# Fitting a minibinder to a DUF1059 protein

How can a small protein grip a strand, a neighbouring helical surface and scattered charges all at once? Polar groups that give up water need new partners, while nonpolar patches need a matching shape. That was the problem posed by this site on a bacterial DUF1059 domain-containing protein.

Target sequence: MARYYVDCRNSPSESNCTVALSADTKEELLEAAVQHAVQVHGHEDTTEFREQIKQMLKEGTPPA

Starting 82-residue binder: SRLVTFRYRLIDPEGRPVTATIIARDGRYVADGSSSKALIAVTPFLNQGLSAAELQRAFEESFRRRGFTILEAEVIEIPEPS

Backbone model:
Amino acid sequence: MARYYVDCRNSPSESNCTVALSADTKEELLEAAVQHAVQVHGHEDTTEFREQIKQMLKEGTPPA
Amino acid sequence: SRLVTFRYRLIDPEGRPVTATIIARDGRYVADGSSSKALIAVTPFLNQGLSAAELQRAFEESFRRRGFTILEAEVIEIPEPS
């Protein structure tokens, strides 16, 4: 199974965030990443924001 | 530097087995989980200046509050060459 991750360090507006999330599927990862951004970074959970997060997902293991 | 790993084996509120692994190293946090709900339970506490002991308490309280059953909880601290 391919794993997916998202790394906050790749977000220009969230450069102080050193968190990466990893999951088995894009769907599980998207939900976790959106809630992280909402709860920690004050974003709103909108269709537009979800599409932005989808473009940040990468296959593989997050870098150290 | 220290590598701290938090490993959880859990039962979610619907009775399904799930896992969560959180790795903390030099202010970097990686959370890996088999379900979004398990990741959502831990992600608010990452990168908030909490110690390993504070993180352990926060994760476990969050899991319990959200209806998870904790089957196993393991915290492993390893000195790591840079």

All structures and binding effects here were computed rather than measured, and may be mistaken.

The binder's third strand paired with target Thr18, Ala20 and Ser22, while its first helix lay against target residues from Glu28 to His36. Each candidate carried replacements in the template, the best binder so far, and was compared with it.

## p.Asp32Glu and p.Asn47Tyr

Binder Asp32 formed a salt bridge with target Arg3, and loop residue Asn47 hydrogen-bonded to target Asn16 and Thr18. The candidate ranked lower. Glu32 kept the bridge, but Tyr47 traded those bonds for contact with target Val40, possibly a poor exchange.

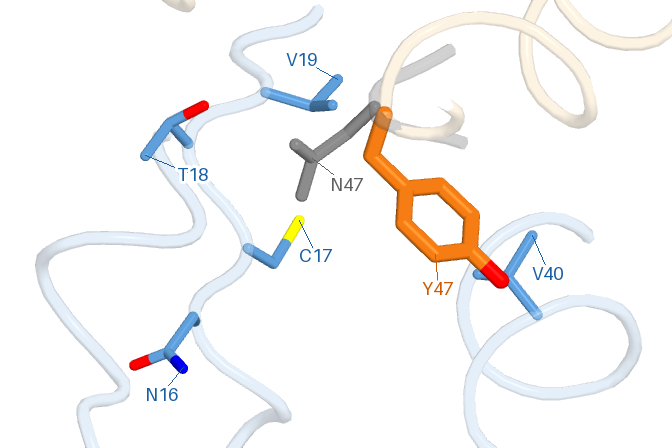
Binder p.Asn47Tyr is shown with the old side chain gray, the new orange, and target residues including Asn16, Thr18 and Val40 blue. Dashes in these pictures mark polar contacts in a single prediction; the description keeps to bonds found in a majority of the models.

## p.Arg25Lys, p.Arg28Tyr and p.Gly33Lys

Binder Arg25 grazed target Ala64. On the pairing strand, Arg28 bridged to target Asp7 and hydrogen-bonded to the Thr18 and Pro63 backbones, while Gly33 paired with target Ser22. Predicted binding was far worse. No reliable bound arrangement emerged to explain why.

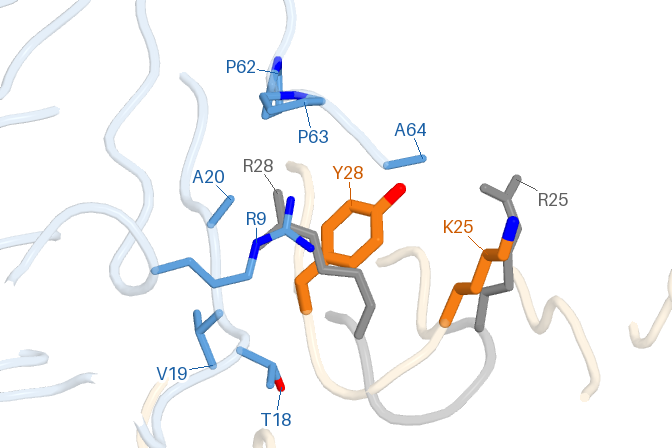
Binder p.Arg28Tyr and p.Arg25Lys are overlaid on the earlier pose near target Arg9 and Ala64.

## p.Arg28Tyr and p.Leu39Gly

Binder Arg28 also lay against target Arg9, a like charge, and helical Leu39 touched target Ala32. This pair was predicted to be strongly deleterious. Its placement was uncertain; losing the salt bridge or loosening the helix with glycine might have contributed.

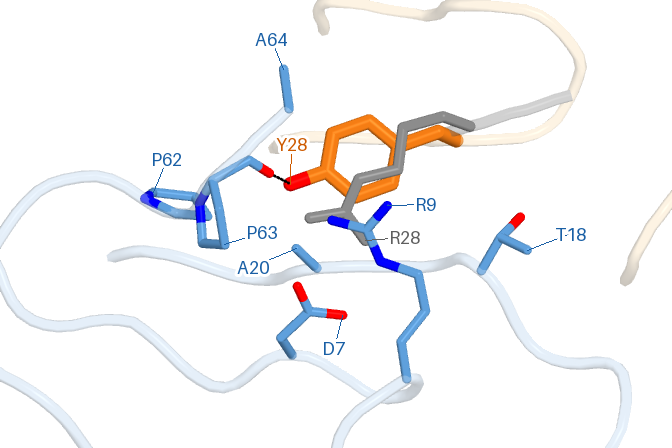
Binder p.Arg28Tyr appears beside target Asp7 and Arg9.

## p.Arg28Asn, p.Tyr29Phe and p.Asp32Phe

Binder Arg28 and Asp32 supplied the salt bridges, while Tyr29 paired with target Thr18 and Ala20. The candidate ranked far lower. Phe29 preserved that pairing, but Asn28 only brushed target Thr18, and Phe32 rested on target Ser22 and Pro62. Packing apparently could not replace complementary charges.

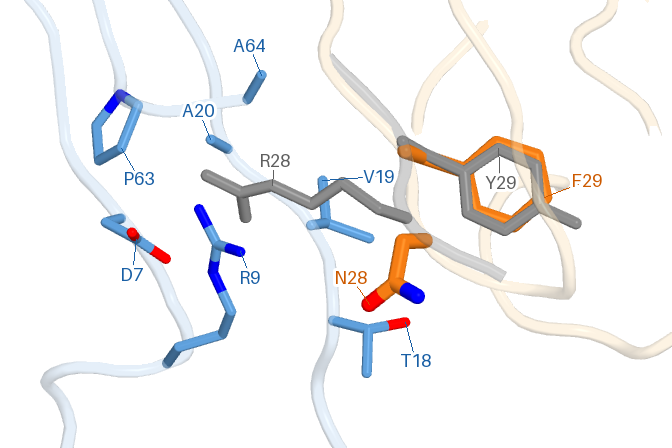
Binder p.Arg28Asn and p.Tyr29Phe appear with target Asp7, Thr18 and Ala20.

## p.Val30Leu, p.Ala31Leu and p.Leu46His

Binder Val30 touched target Pro62, Ala31 paired with target Ala20 and Ser22, and Leu46 met target Val19. Binding was predicted to be worse. Leu31 and His46 added packing, but Leu30 lost target Pro62, and binder Asn47 lost its bond to target Thr18. Extra bulk may have disturbed the fit.

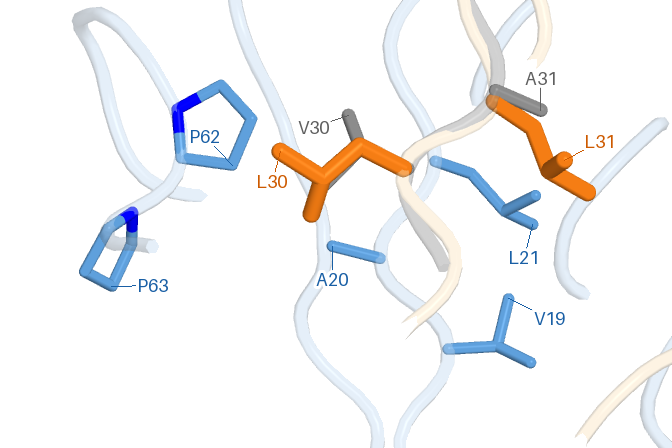
Binder p.Ala31Leu and p.Val30Leu appear near target Val19, Leu21 and Pro62.

## p.Arg28Tyr and p.Asp32Asn

Binder Arg28 and Asp32 engaged target Asp7 and Arg3, respectively. Their joint replacement ranked far lower. Tyr28 hydrogen-bonded to target Arg9, yet the salt bridges vanished, a likely cost, as did binder Thr43's bond to target His36.

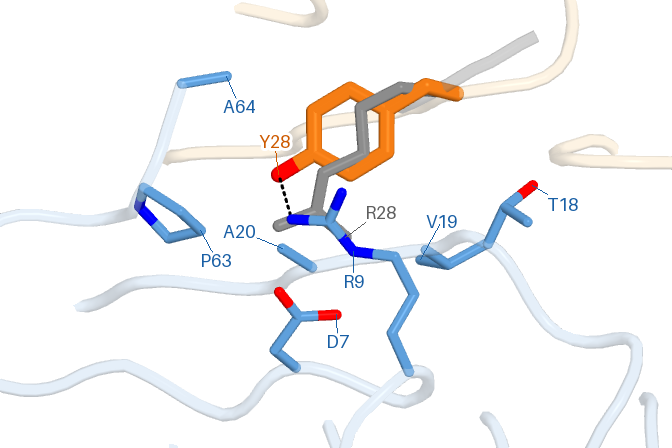
Binder p.Arg28Tyr is drawn with target Asp7, Arg9 and Thr18.

## p.Tyr29Phe and p.Gly33Ala

Binder Tyr29 and Gly33 held the target strand through their backbones. The replacements were predicted to be about neutral. Phe29 and Ala33 kept those bonds, suggesting that the pairing tolerated a missing hydroxyl and an added methyl. The template stayed unchanged.

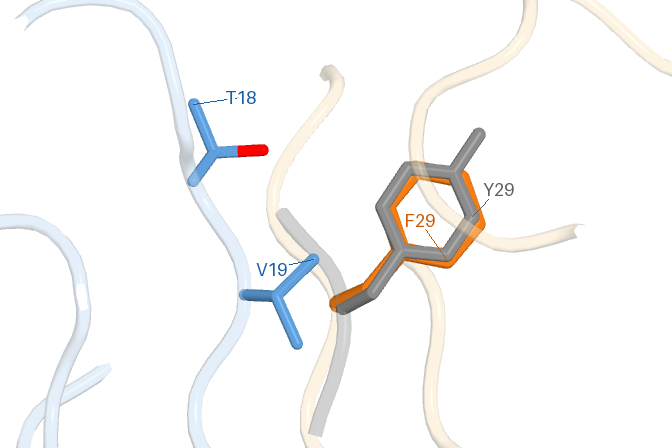
Binder p.Tyr29Phe appears beside target Thr18 and Val19.

## p.Gly33Ala and p.Asn47Gln

Binder Gly33 paired with target Ser22, and Asn47 bonded to target Asn16 and Thr18. This candidate was predicted to bind better and became the template. Gln47 reached the backbones of target Asn16 and Thr18 and nestled against Cys17 and Thr18. Its longer amide side chain probably helped, since Ala33 had appeared in a neutral pair, though neither was tested alone.

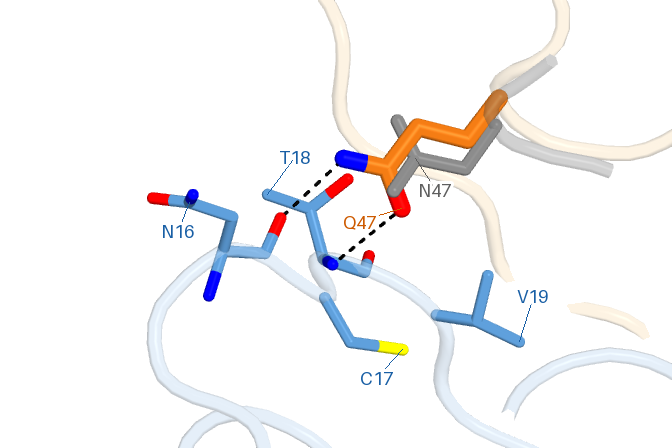
Binder p.Asn47Gln appears with target Asn16, Cys17 and Thr18.

## p.Ala33Trp, p.Ser34Lys and p.Leu39Met

Binder Ala33 paired with target Ser22, Ser34 skimmed target Asp24, and Leu39 met target Ala32. The combination ranked far lower. It could not be placed reliably, so crowding by tryptophan remained only a guess.

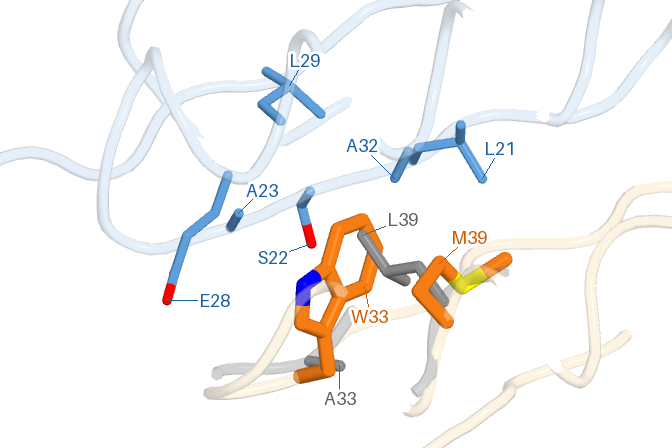
Binder p.Ala33Trp and p.Leu39Met appear near target Ser22 and Ala32.

## p.Gly27Ala, p.Leu39Met and p.Leu46Arg

Binder Gly27's backbone bonded to target Thr18, while the leucines covered target Ala32 and Val19. These replacements were predicted to be strongly deleterious. No dependable complex emerged; putting arginine's charge against nonpolar valine was one possible cause.

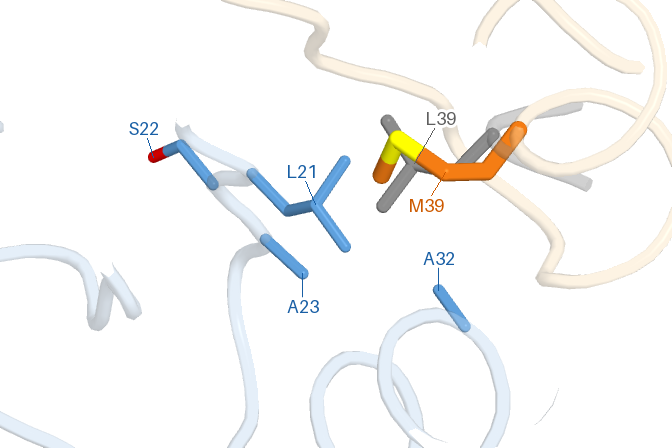
Binder p.Leu39Met is drawn near target Leu21 and Ala32.

## p.Tyr29Met, p.Asp32Glu and p.Ser35Val

Binder Tyr29 paired with target Thr18 and Ala20, Asp32 bonded to target Arg3 and Ser22, and Ser35 grazed target Glu28. Predicted binding was much worse. Met29 and nearby Gly27 lost their bonds to target Thr18, while Glu32 kept the salt bridge but not the hydrogen bond to target Ser22. The strand pairing seemed to fray.

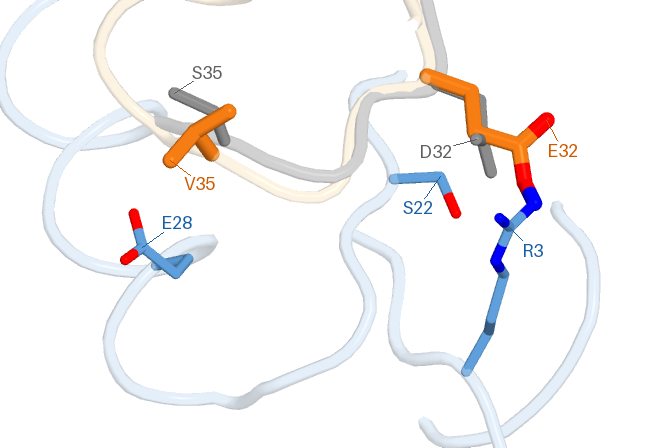
Binder p.Asp32Glu and p.Ser35Val appear with target Arg3, Ser22 and Glu28.

## p.Ala20Ile, p.Ala24Ile and p.Ala31Ser

On the binder's second strand, Ala20 and Ala24 lacked persistent target contacts; its Ala31 paired with target Ala20 and Ser22. The candidate ranked higher and became the template. Ser31 kept the pairing, and binder Tyr29 gained packing against target Val19, although Gln47 lost packing against target Thr18. The isoleucines, still without lasting target contacts, may have stabilized the binder's sheet, as β-branched residues often do.

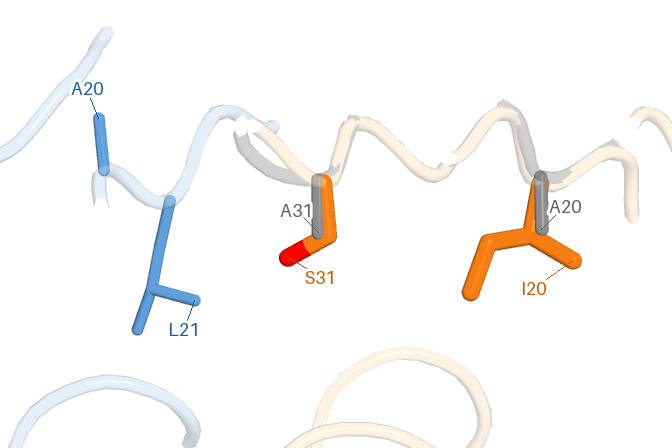
Binder p.Ala31Ser and p.Ala20Ile appear with target Ala20 and Leu21.

## p.Arg28His and p.Thr43Ile

Binder Arg28 bridged to target Asp7, and helical Thr43 hydrogen-bonded to target His36. This pair ranked far lower. His28 retained the bonds to the target backbone and Ile43 packed more broadly, but the bridge and the His36 bond disappeared, probably outweighing those gains in packing.

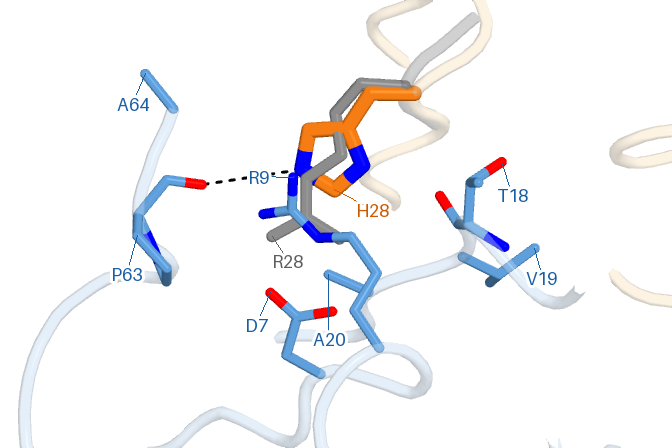
Binder p.Arg28His appears beside target Asp7, Arg9 and Pro63.

## p.Gly27Asn, p.Ser36Arg and p.Leu46Phe

Binder Gly27 bonded to target Thr18, helical Ser36 bonded to target Glu28, and Leu46 touched target Val19. The candidate was predicted to bind far worse. Arg36 formed a salt bridge with target Glu28 and most contacts survived, though binder Asp32 lost its bond to target Ser22. The contacts did not explain so large a drop.

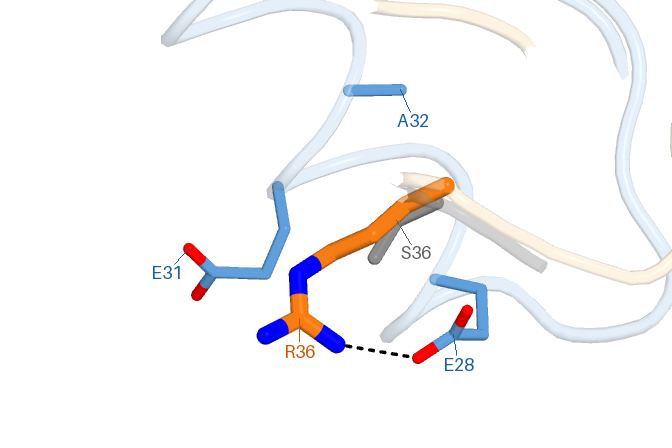
Binder p.Ser36Arg is drawn with target Glu28, Glu31 and Ala32.

## p.Ala33Gly and p.Ser36Ala

Binder Ala33 paired with target Ser22, while Ser36 held target Glu28 through backbone and hydroxyl. Together the replacements were predicted to be strongly deleterious. The backbone bonds remained, but the hydroxyl bond went, as did binder Asp32's bond to target Ser22. Those losses, perhaps with glycine's flexibility, offered a plausible reason.

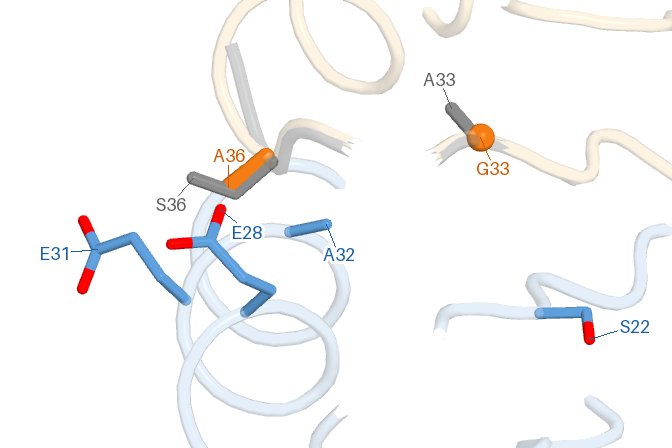
Binder p.Ser36Ala and p.Ala33Gly appear near target Ser22 and Glu28.

## p.Arg28Gln, p.Ile40Met and p.Leu46Val

Binder Arg28 engaged target Asp7, Ile40 rested on target Ala32 and Gln35, and Leu46 met target Val19. The candidate ranked far lower. Its bound geometry was unresolved, leaving lost charge and altered packing as conjectures.

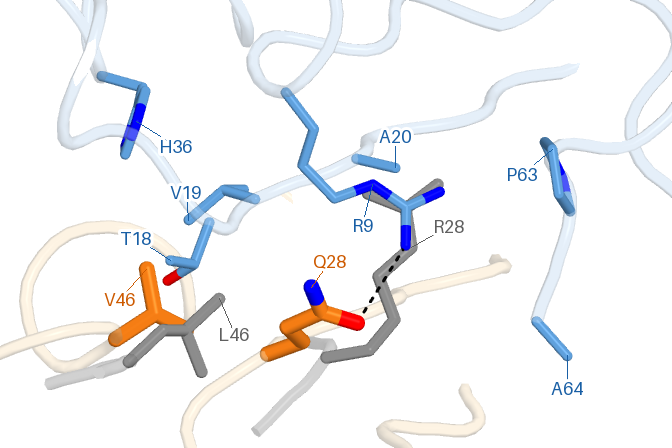
Binder p.Arg28Gln and p.Leu46Val appear with target Arg9, Val19 and His36.

## p.Pro44Lys, p.Pro79Glu and p.Glu80Leu

Binder Pro44 brushed target Gln39 and Val40; Pro79 and Glu80, on the binder's fourth strand, made no lasting target contact. Predicted binding was better, and the replacements were kept. Lys44 remained peripheral, while binder Gln47 gained a bond to target Thr18 and packing against Val19, releasing Asn16. Removing prolines may have eased the helix and strand, but no single replacement could be credited.

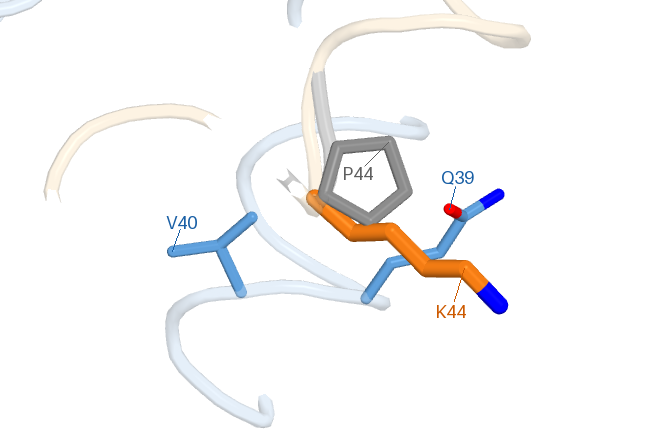
Binder p.Pro44Lys appears beside target Gln39 and Val40.

## What the predictions favored

This last candidate was the best overall and ranked far higher than the start. It carried p.Ala20Ile, p.Ala24Ile, p.Ala31Ser, p.Gly33Ala, p.Pro44Lys, p.Asn47Gln, p.Pro79Glu and p.Glu80Leu.

Final binder: SRLVTFRYRLIDPEGRPVTITIIIRDGRYVSDASSSKALIAVTKFLQQGLSAAELQRAFEESFRRRGFTILEAEVIEIELPS

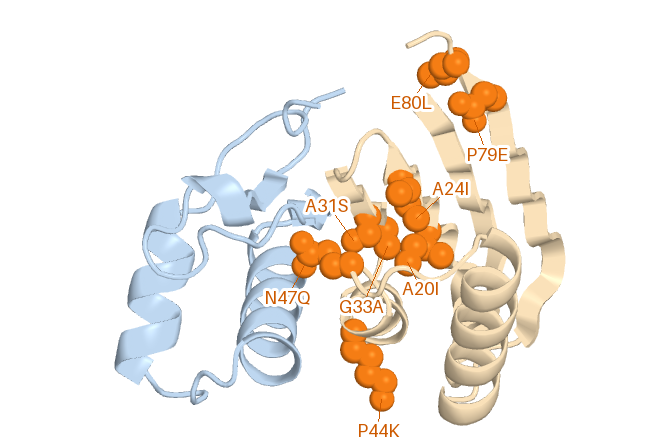
The final complex shows the target pale blue, the binder pale orange, and side chains changed from the start as orange spheres.

Because replacements came in groups, each positional preference was an inference. The predictions favored a binder strand paired with target Thr18, Ala20 and Ser22, with an aromatic residue at binder position 29 and small ones at 31 and 33. They favored complementary charges along it: Arg28 for target Asp7, and Asp32 for target Arg3.

On the binder's helix, they favored hydroxyls at 36 and 43 for target Glu28 and His36, with aliphatic Leu39 and Ile40 over target Ala32. In the following loop, Leu46 suited target Val19 and Gln47's long amide suited target Thr18. Replacements outside the interface also appeared worth exploring. The predictions argued against removing the salt bridges, crowding the small strand positions, or trading hydrogen bonds for bulk.